Q: The target is DNA primase from Ureaplasma urealyticum, possibly a single domain of it.
Target sequence: MQFYWKQKNIQSYQKQTQVTNKLTTSNPKVILTKIDKHFNHLVVIMLMNRVFFNRLDVQVRNRLTKEQSLVINIIEDFYLYHFKINNILKNTDSFIEFINKNYSKYTNVINQLAKMVQIIKYNPKFDNIVAFELAKNNFIYEWLNNQIKRLKLINLNLNMNNNQEQIINNEKLIKQYNDEKILLDNLINASLFHKNQ
Starting binder: MPEEVRFFKGFLEGEEPSQEVLIQVLEGLDDDEIEKVMELLRRGIEVYIKNGGEISEEAVELIREIWSRLAKNSPEFEELVEKV

Computed backbone of the complex, before any changes:
Amino acid sequence: MQFYWKQKNIQSYQKQTQVTNKLTTSNPKVILTKIDKHFNHLVVIMLMNRVFFNRLDVQVRNRLTKEQSLVINIIEDFYLYHFKINNILKNTDSFIEFINKNYSKYTNVINQLAKMVQIIKYNPKFDNIVAFELAKNNFIYEWLNNQIKRLKLINLNLNMNNNQEQIINNEKLIKQYNDEKILLDNLINASLFHKNQ
Amino acid sequence: MPEEVRFFKGFLEGEEPSQEVLIQVLEGLDDDEIEKVMELLRRGIEVYIKNGGEISEEAVELIREIWSRLAKNSPEFEELVEKV
């Protein structure tokens, strides 16, 4: 039982990630970063079920780009206005009408969201807390990875200019981010283990 | 001046457009490849400082190795550099 459950959930996560990777770019030659892939997967799960959108917390919200924040705000406004709708992927015509009426000036984001909701269908295998927590924790993990890479690159240049105060501050932040990554890695591994139970 | 030398001189001088391109490209690489590129960048900085802030033949060799690795592993790298 646990072995079948683990394989089924891993395969479902991998399939959804592949679909979201193909759908979120207007240019098929552009390769999405790991963090973009995890953000898109998180968005799909929240489009499938309002309950998971309501679980989105400051650990993700404080780490969004301006474009990602806009995506989250559009979903939030739609769920607030349509308080009886729990699944945007089963109500795509309403969602597309809503974003065209209320967010018409953000054409790039609108086109990507509209394409996503037209092609991705509700899948009960992704409508679960484990899928949400994996997507969330993987997004935060890759955000931390990217911040560490940025700070290390900046410190290479700061050494050339003898700016030791800023180097020390960046090293403290790198240490903090690495400690957080260790905690997230434990949570991700525990989530995969619980899926086997 | 060859484009690869112009670009990496911009990075060595702390110019933001060159830094932002490198950050974006590094975010798309495998961890093993990032480690290799960061080590080559560190060596390039050491050579640049040793030569009083001039681009020596040793620095050009490091720059070309870094360029080759980035171009091979990041399809958008050369296009991003052209915008700098």
Every structure and every binding outcome discussed here is a computer prediction, and none has been measured.

Q: The first step is L26I, in the binder's helix 2. Leu26 rests against the target's Leu153. Keep or toss, binding-wise?

A: Keep; predicted binding improves, and the changed design becomes the incumbent. Ile26 still covers the target's Leu153 and now also meets Lys149. The two side chains are equally greasy and equal in size, so the gain probably comes from isoleucine's different shape.

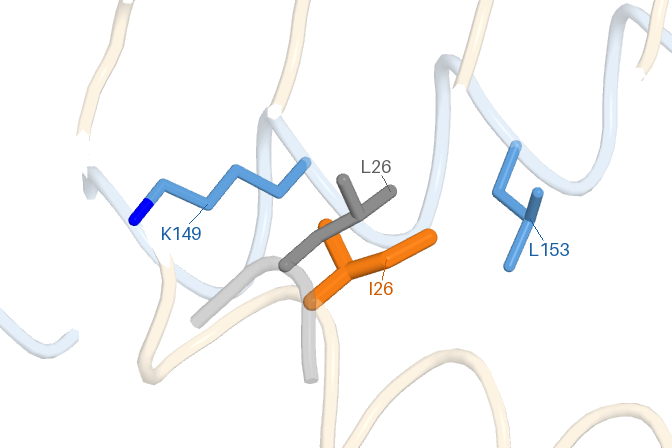
Close-up of L26I beside the target's Lys149 and Leu153, with the old side chain gray, the new one orange and the target's residues blue. Each close-up shows one of several predicted models, with close polar atoms joined by dashes; some don't hold up in repeat predictions, and the text doesn't count them.

Q: Next is D32E, in the binder's helix 3. Asp32 has no lasting contact with the target. Could you give me your verdict: a help, a hindrance, or neither for binding?

A: Neither, really, by the prediction, so the incumbent stands. Glu32 doesn't reach the target either. The change keeps the negative charge and adds a little length at a spot that seems to lie outside the interface.

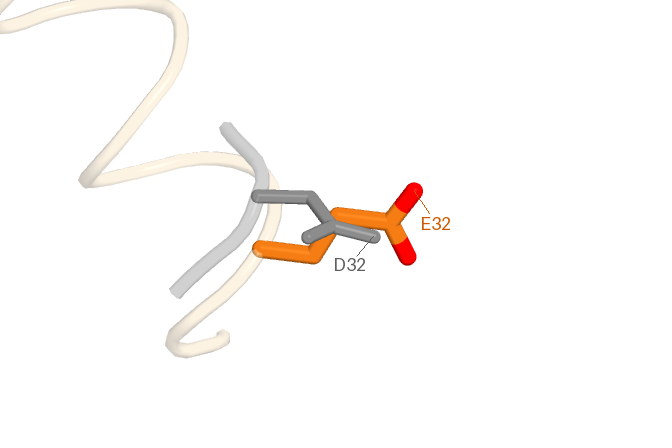
Close-up of D32E, with no target residue near enough to be drawn.

Q: Now three changes together in helix 2: Q19A, E20D and E27R. Gln19 has slight contact with the target's Leu153, Ile154 and Asn157, Glu20 forms a salt bridge with its Arg150, and Glu27 lies against its Asn146. I'm worried this might wreck binding. Should I be?

A: Yes, binding is predicted to worsen, and by a lot. The incumbent is kept. The model no longer settles on a trustworthy placement for the binder, so there are no new contacts to read. One plausible factor is charge: E27R puts a positive side chain near the target's Lys149 and Arg150. The three changes aren't separated here, so none can be singled out.

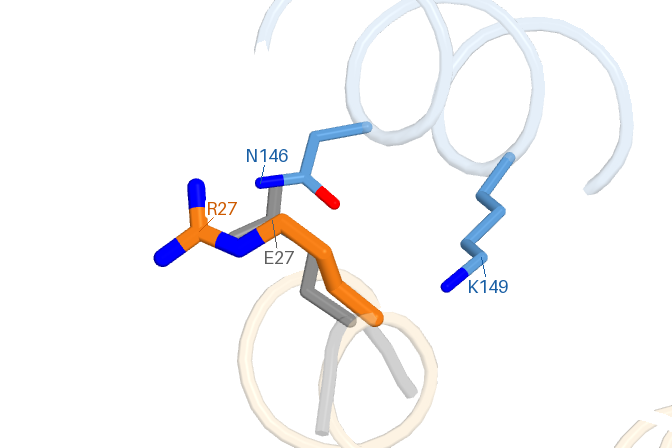
Close-up of E27R, laid onto the earlier design's pose, with the target's Asn146 and Lys149.

Q: Another trio: F11T in helix 1, E27S in helix 2 and Y48V in helix 3. Phe11 covers the target's Leu153, and its backbone hydrogen-bonds to Asn157. Glu27 sits against Asn146, and Tyr48 against Met160. Would this variant be preferred over the incumbent for engaging the target?

A: No, the incumbent is predicted to bind far better, and it remains the reference. Again the model gives no dependable pose. All three replacements are smaller than the originals, so lost contact area is a reasonable suspicion, though the blame can't be divided among them.

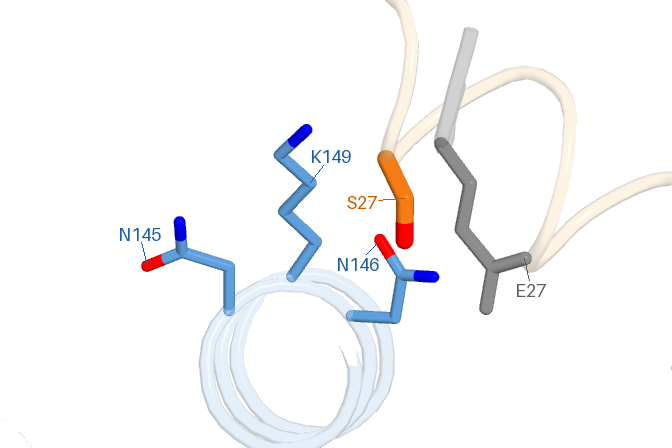
Close-up of E27S, laid onto the earlier design's pose, with the target's Asn145, Asn146 and Lys149.

Q: Position 27 again, this time alone: E27I. In the incumbent, Glu27 lies against the target's Asn146. Keep or toss?

A: Either. Predicted binding is about unaffected, so the incumbent keeps Glu27. Ile27 touches the target's Lys149 as well as Asn146, and the binder's Asp31 picks up a salt bridge with Lys149. Against that, Phe11 loses its contact with Leu153, and Ile26 loses Lys149. The gains and losses may roughly cancel.

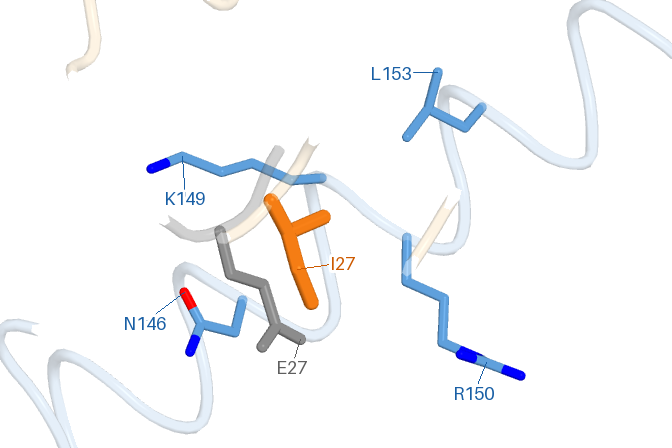
Close-up of E27I with the target's Asn146, Lys149, Arg150 and Leu153.

Q: Then L12Q in helix 1, with L41Y and I49Q in helix 3. Leu12 lightly touches the target's Asn157 and Met160, Leu41 does the same with Leu153 and Leu156, and Ile49 rests on Met160. A help, a hindrance, or neither?

A: A hindrance, and a large one by the prediction. The incumbent is unchanged. No reliable pose comes out, so the new side chains can't be placed. Two of the changes put polar glutamine where greasy side chains had met the target, which likely weakens that contact, but the effect of each change is unknown.

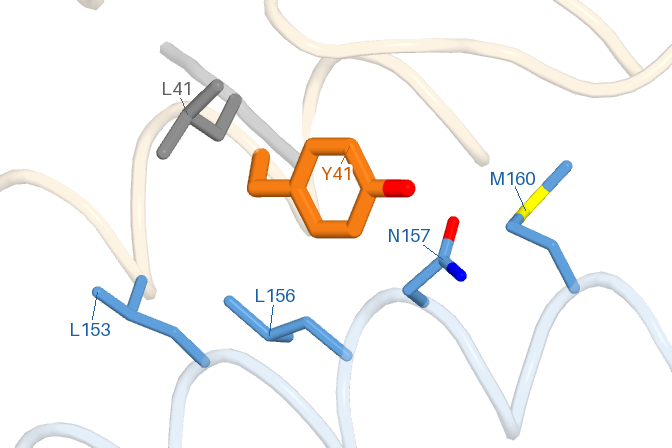
Close-up of L41Y with the target's Leu153, Leu156, Asn157 and Met160.

Q: Next, G28L, in helix 2. Gly28 makes only light contact with the target's Thr33. I'm worried that so much added bulk might harm binding. Should I be?

A: No, it seems to leave binding alone, as far as the model can tell, and the incumbent holds. Leu28 does find partners, sitting against the target's Ile31 and Thr33. The contacts don't explain why this extra coverage brings no predicted gain.

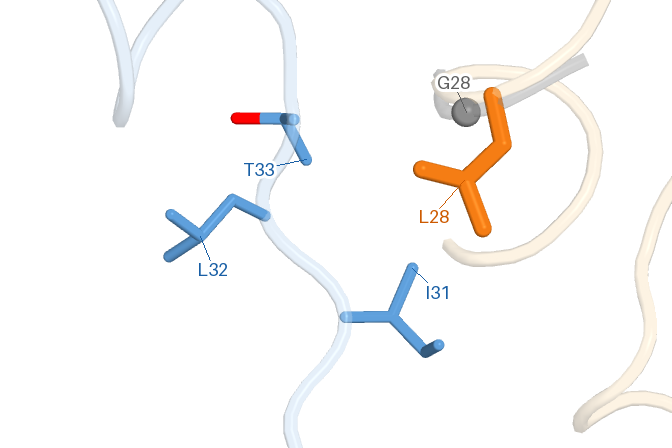
Close-up of G28L with the target's Ile31, Leu32 and Thr33.

Q: Three more at once: G14S in a loop, Y48W in helix 3 and P75W in another loop. Gly14 brushes the target's Asn157, Tyr48 lies on Met160, and Pro75 lies on Ile31. Would this variant be preferred over the incumbent?

A: No, the incumbent is predicted to bind much better and stays in place. The variant has no pose worth trusting. Two bulky tryptophans may be hard to fit where smaller side chains already meet the target, but that is a guess about the group, not a finding about either position.

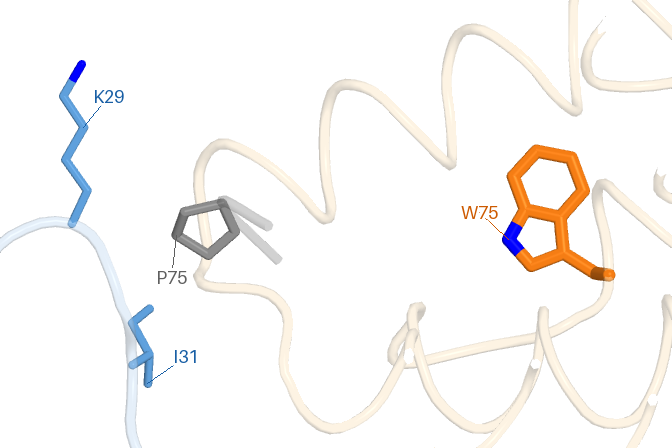
Close-up of P75W, laid onto the earlier design's pose, with the target's Lys29 and Ile31.

Q: Now E27I returns, joined by I34F and I45K in helix 3. In the incumbent, Glu27 touches the target's Asn146, Ile34 touches Lys149, and Ile45 lies against Leu156 and Met160. Keep or toss?

A: Keep; predicted binding improves by a large margin, and all three changes join Ile26 in the new incumbent. Ile27 sits against the target's Lys149 and Arg150, and Phe34 against Lys149 and Lys152. Lys45 hydrogen-bonds to the backbone of Leu156 and Leu158 while still covering Leu156 and Asn157. Nearby, the binder's Asp31 and Glu35 form salt bridges with Lys149 and Lys152. Better use of the target's positive side chains may be part of the gain. E27I alone was about neutral, so it doesn't account for the result by itself, and the other two aren't isolated.

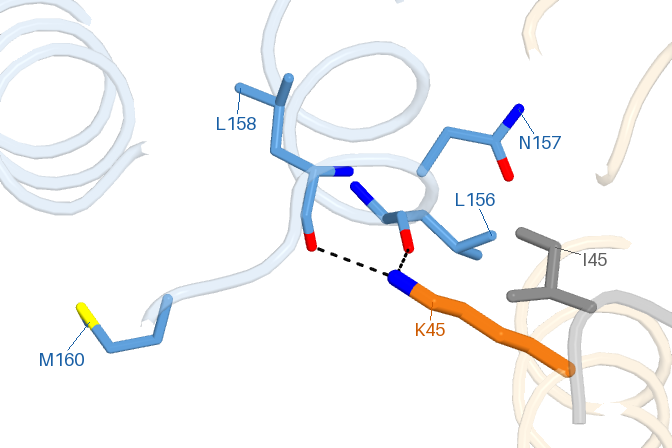
Close-up of I45K with the target's Leu156, Asn157, Leu158 and Met160.

Q: The next step is K45Y. As just described, Lys45 bonds to the backbone of the target's Leu156 and Leu158 and covers Leu156 and Asn157. A help, a hindrance, or neither?

A: Neither, really; the two are predicted to bind about equally, and the incumbent retains Lys45. Tyr45 gives up the backbone bonds but hydrogen-bonds to the target's Asn157 and lies against Leu156, Asn157 and Met160. Both side chains combine a polar end with a greasy stretch, which may be why either will do.

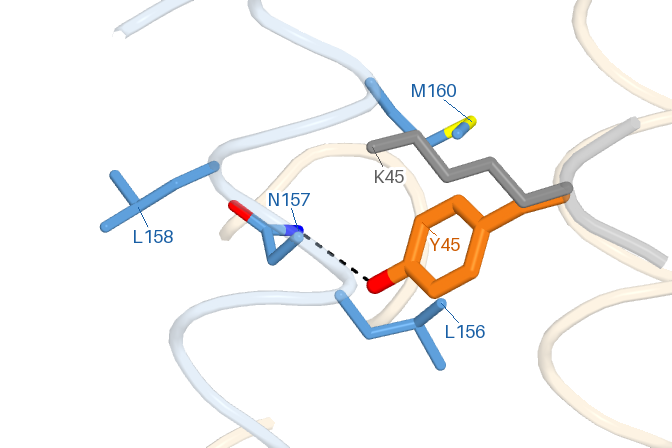
Close-up of K45Y with the target's Leu156, Asn157, Leu158 and Met160.

Q: L12I in helix 1, F34N in helix 3 and E76K in helix 5 come together. Leu12 brushes the target's Asn157, Phe34 covers Lys149 and Lys152, and Glu76 lightly touches Lys29, Val30 and Ile31. I'm worried this might cost binding. Should I be?

A: No, predicted binding comes out about level, and the incumbent stays. Ile12 still only brushes Asn157, Asn34 keeps Lys149 but not Lys152, and Lys76 has no lasting contact. The binder's Glu35 also loses its salt bridge with Lys152, while Leu22 gains contact with Leu153. The contacts don't show why the total holds steady, and opposing effects could be hidden within the group.

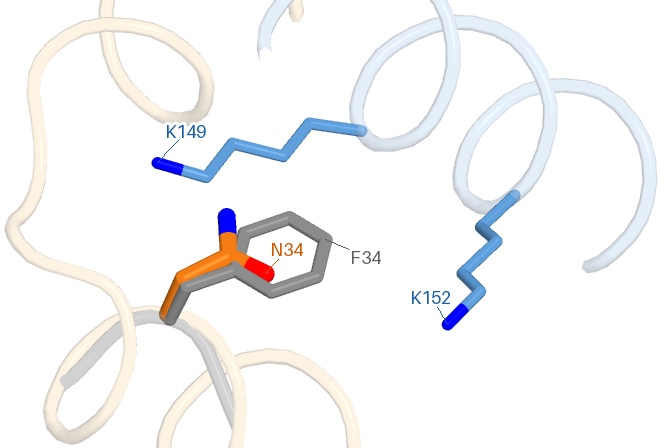
Close-up of F34N with the target's Lys149 and Lys152.

Q: Then Q19E, in helix 2, where Gln19 makes slight contact with the target's Asn157. Would it be preferred over the incumbent?

A: No; neither is predicted to bind clearly better, so the incumbent continues. Glu19 has no steady contact. Elsewhere, Phe11's backbone bond to Asn157 disappears, as do the contacts of Ile23 and Ile27 with Arg150, while Leu80 gains Lys29. On contacts alone one might expect a loss, and they don't explain why none is predicted.

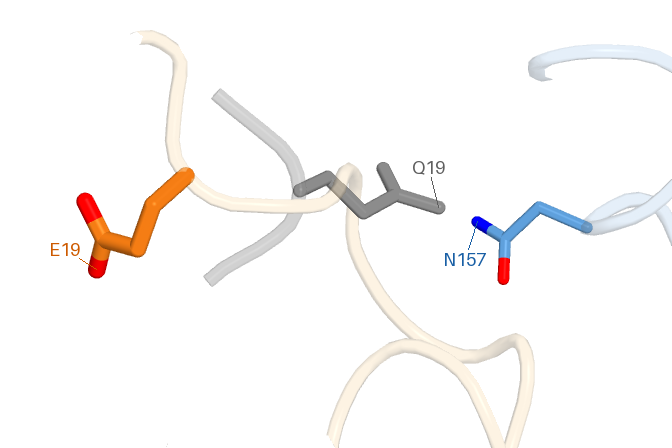
Close-up of Q19E with the target's Asn157.

Q: F11Y, in helix 1. Phe11 lies against the target's Asn157 and hydrogen-bonds to it through its backbone. Keep or toss?

A: Either. Predicted binding is about the same, and the incumbent keeps Phe11. Tyr11 preserves both the contact and the backbone bond, although the binder's Lys45 no longer lies on Leu156. Both side chains are aromatic and close in size, which probably explains the tie.

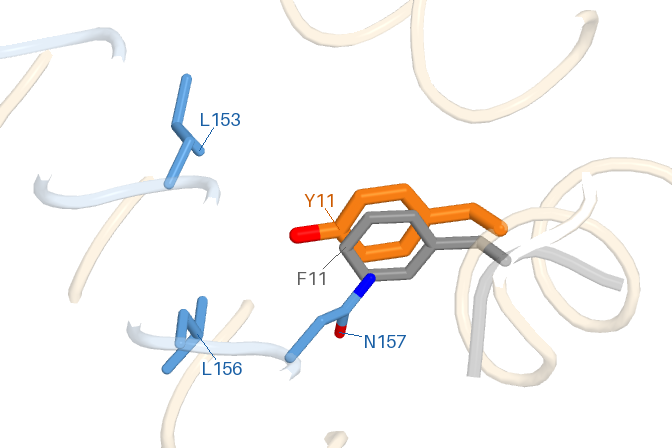
Close-up of F11Y with the target's Leu153, Leu156 and Asn157.

Q: E76Y, in helix 5. Glu76 has only light contact with the target's Lys29, Val30 and Ile31. Could you give me your verdict?

A: A help, according to the prediction, and Tyr76 enters the incumbent. Its side chain hydrogen-bonds to the backbone of the target's Lys29 and Val30 and lies against Lys29 and Ile31. Tyrosine offers both a broad aromatic ring and a polar group, which likely suits this loop better than glutamate's small charged end.

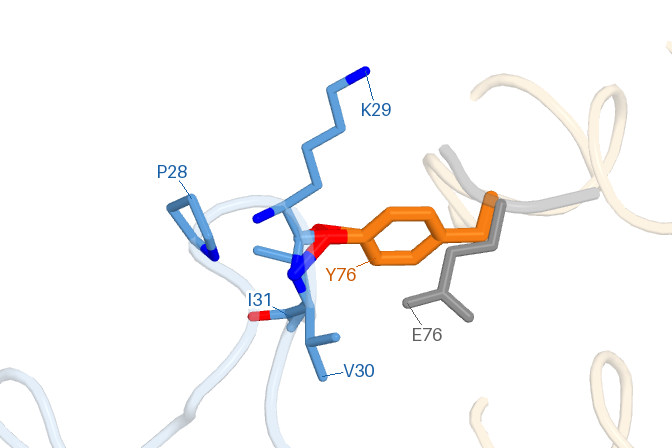
Close-up of E76Y with the target's Pro28, Lys29, Val30 and Ile31.

Q: Now F11Y and L12Q in helix 1 with E20D in helix 2. Phe11 covers the target's Leu153, Leu156 and Asn157 and keeps its backbone bond to Asn157. Leu12 brushes Asn157, and Glu20 brushes Arg150. I'm worried this might hurt binding. Should I be?

A: Yes, binding is predicted to worsen, so the incumbent remains. The binder takes up a different pose, and none of the three new residues holds a steady contact with the target. F11Y alone was about neutral, which points suspicion toward L12Q, E20D or the combination, without settling which.

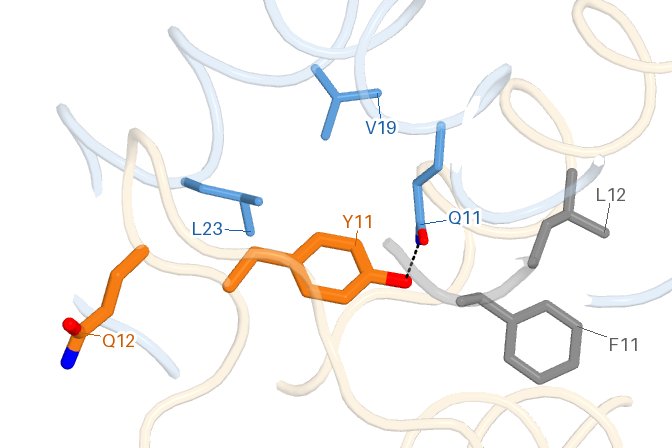
Close-up of F11Y and L12Q, with the old binder laid onto the new pose, and the target's Gln11, Val19 and Leu23.

Q: E20D by itself, then. Glu20 makes light contact with the target's Arg150. Would this variant be preferred over the incumbent?

A: No, the incumbent is predicted to bind better and is kept. Asp20 has no steady contact with the target. It has the same charge as glutamate but is shorter, so it probably falls short of Arg150. The binder's Tyr76 also loses its bond to the backbone of Lys29, and Leu22 its contact with Leu153, even as Ile27 gains Lys149 and Arg150.

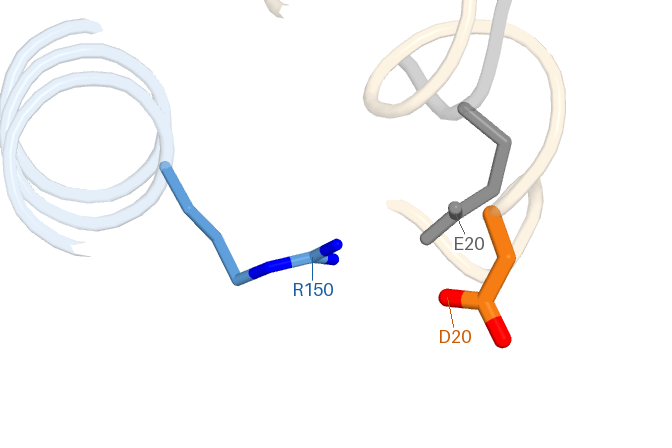
Close-up of E20D with the target's Arg150.

Q: I26V in helix 2, with D31S and F34M in helix 3. Ile26 covers the target's Leu153. Asp31 hydrogen-bonds to Asn145 and forms a salt bridge with Lys149. Phe34 covers Lys149 and Lys152. Keep or toss?

A: Toss; predicted binding worsens greatly, and the incumbent stands. The pose shifts. Val26 now meets Asn146, Lys149 and Arg150 instead of Leu153, Ser31 only grazes Lys149, and Met34 touches Lys149 and Leu153. Serine has no charge with which to replace Asp31's salt bridge, a likely cost, but the three changes can't be weighed separately.

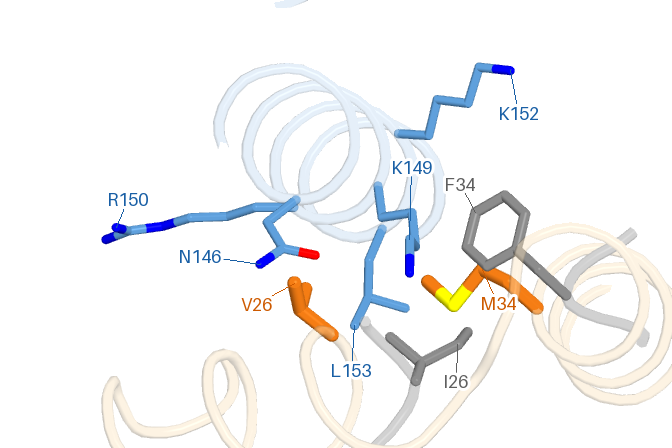
Close-up of I26V and F34M with the target's Asn146, Lys149, Arg150, Lys152 and Leu153.

Q: Which design is the overall best?

A: The one that adds E76Y to L26I, E27I, I34F and I45K. It is predicted to bind far better than the starting binder.
Final design: MPEEVRFFKGFLEGEEPSQEVLIQVIIGLDDDEFEKVMELLRRGKEVYIKNGGEISEEAVELIREIWSRLAKNSPYFEELVEKV

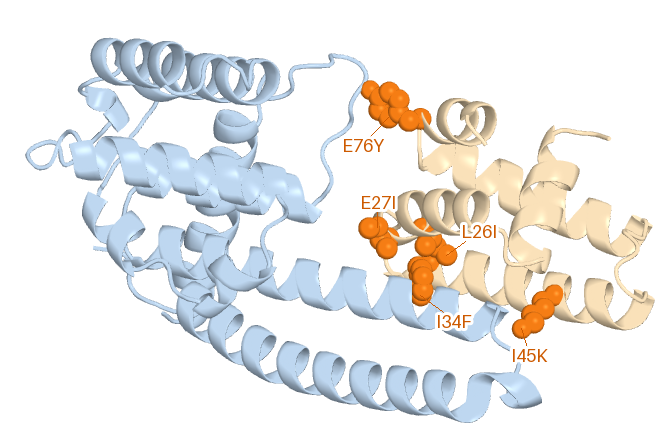
The whole final complex, with the target pale blue, the binder pale orange and the side chains that differ from the start as orange spheres.

Q: So what does this target want from a binder?

A: The predictions favor a greasy center with charged and polar groups around it. The binder's Phe11, Leu22, Ile23, Ile26, Met38 and Leu41 cover the target's Leu153 and Leu156 or their neighbors. Position 11 accepts Phe or Tyr, and position 26 prefers Ile to Leu.

Around that center, the target's Lys149, Arg150 and Lys152 favor negative partners. Asp31 and Glu35 pair with the two lysines, and position 20 wants Glu, since the shorter Asp is predicted to be worse even alone. Position 45 suits a side chain that is part greasy and part polar, with Lys and Tyr about equal. At position 76, Tyr serves the loop from Lys29 to Ile31 well.

Other lessons are less certain. Ile27 and Phe34 belong to a strongly favored trio, but Ile27 alone is about neutral, and Asn34 appears in a group that holds level. It seems wise to avoid Arg or Ser at 27, Gln at 12 or 49, Thr at 11, Ser at 31, and Trp at 48 or 75. Each of those appears only in groups predicted to do worse, so the caution applies to the combinations more firmly than to any single change.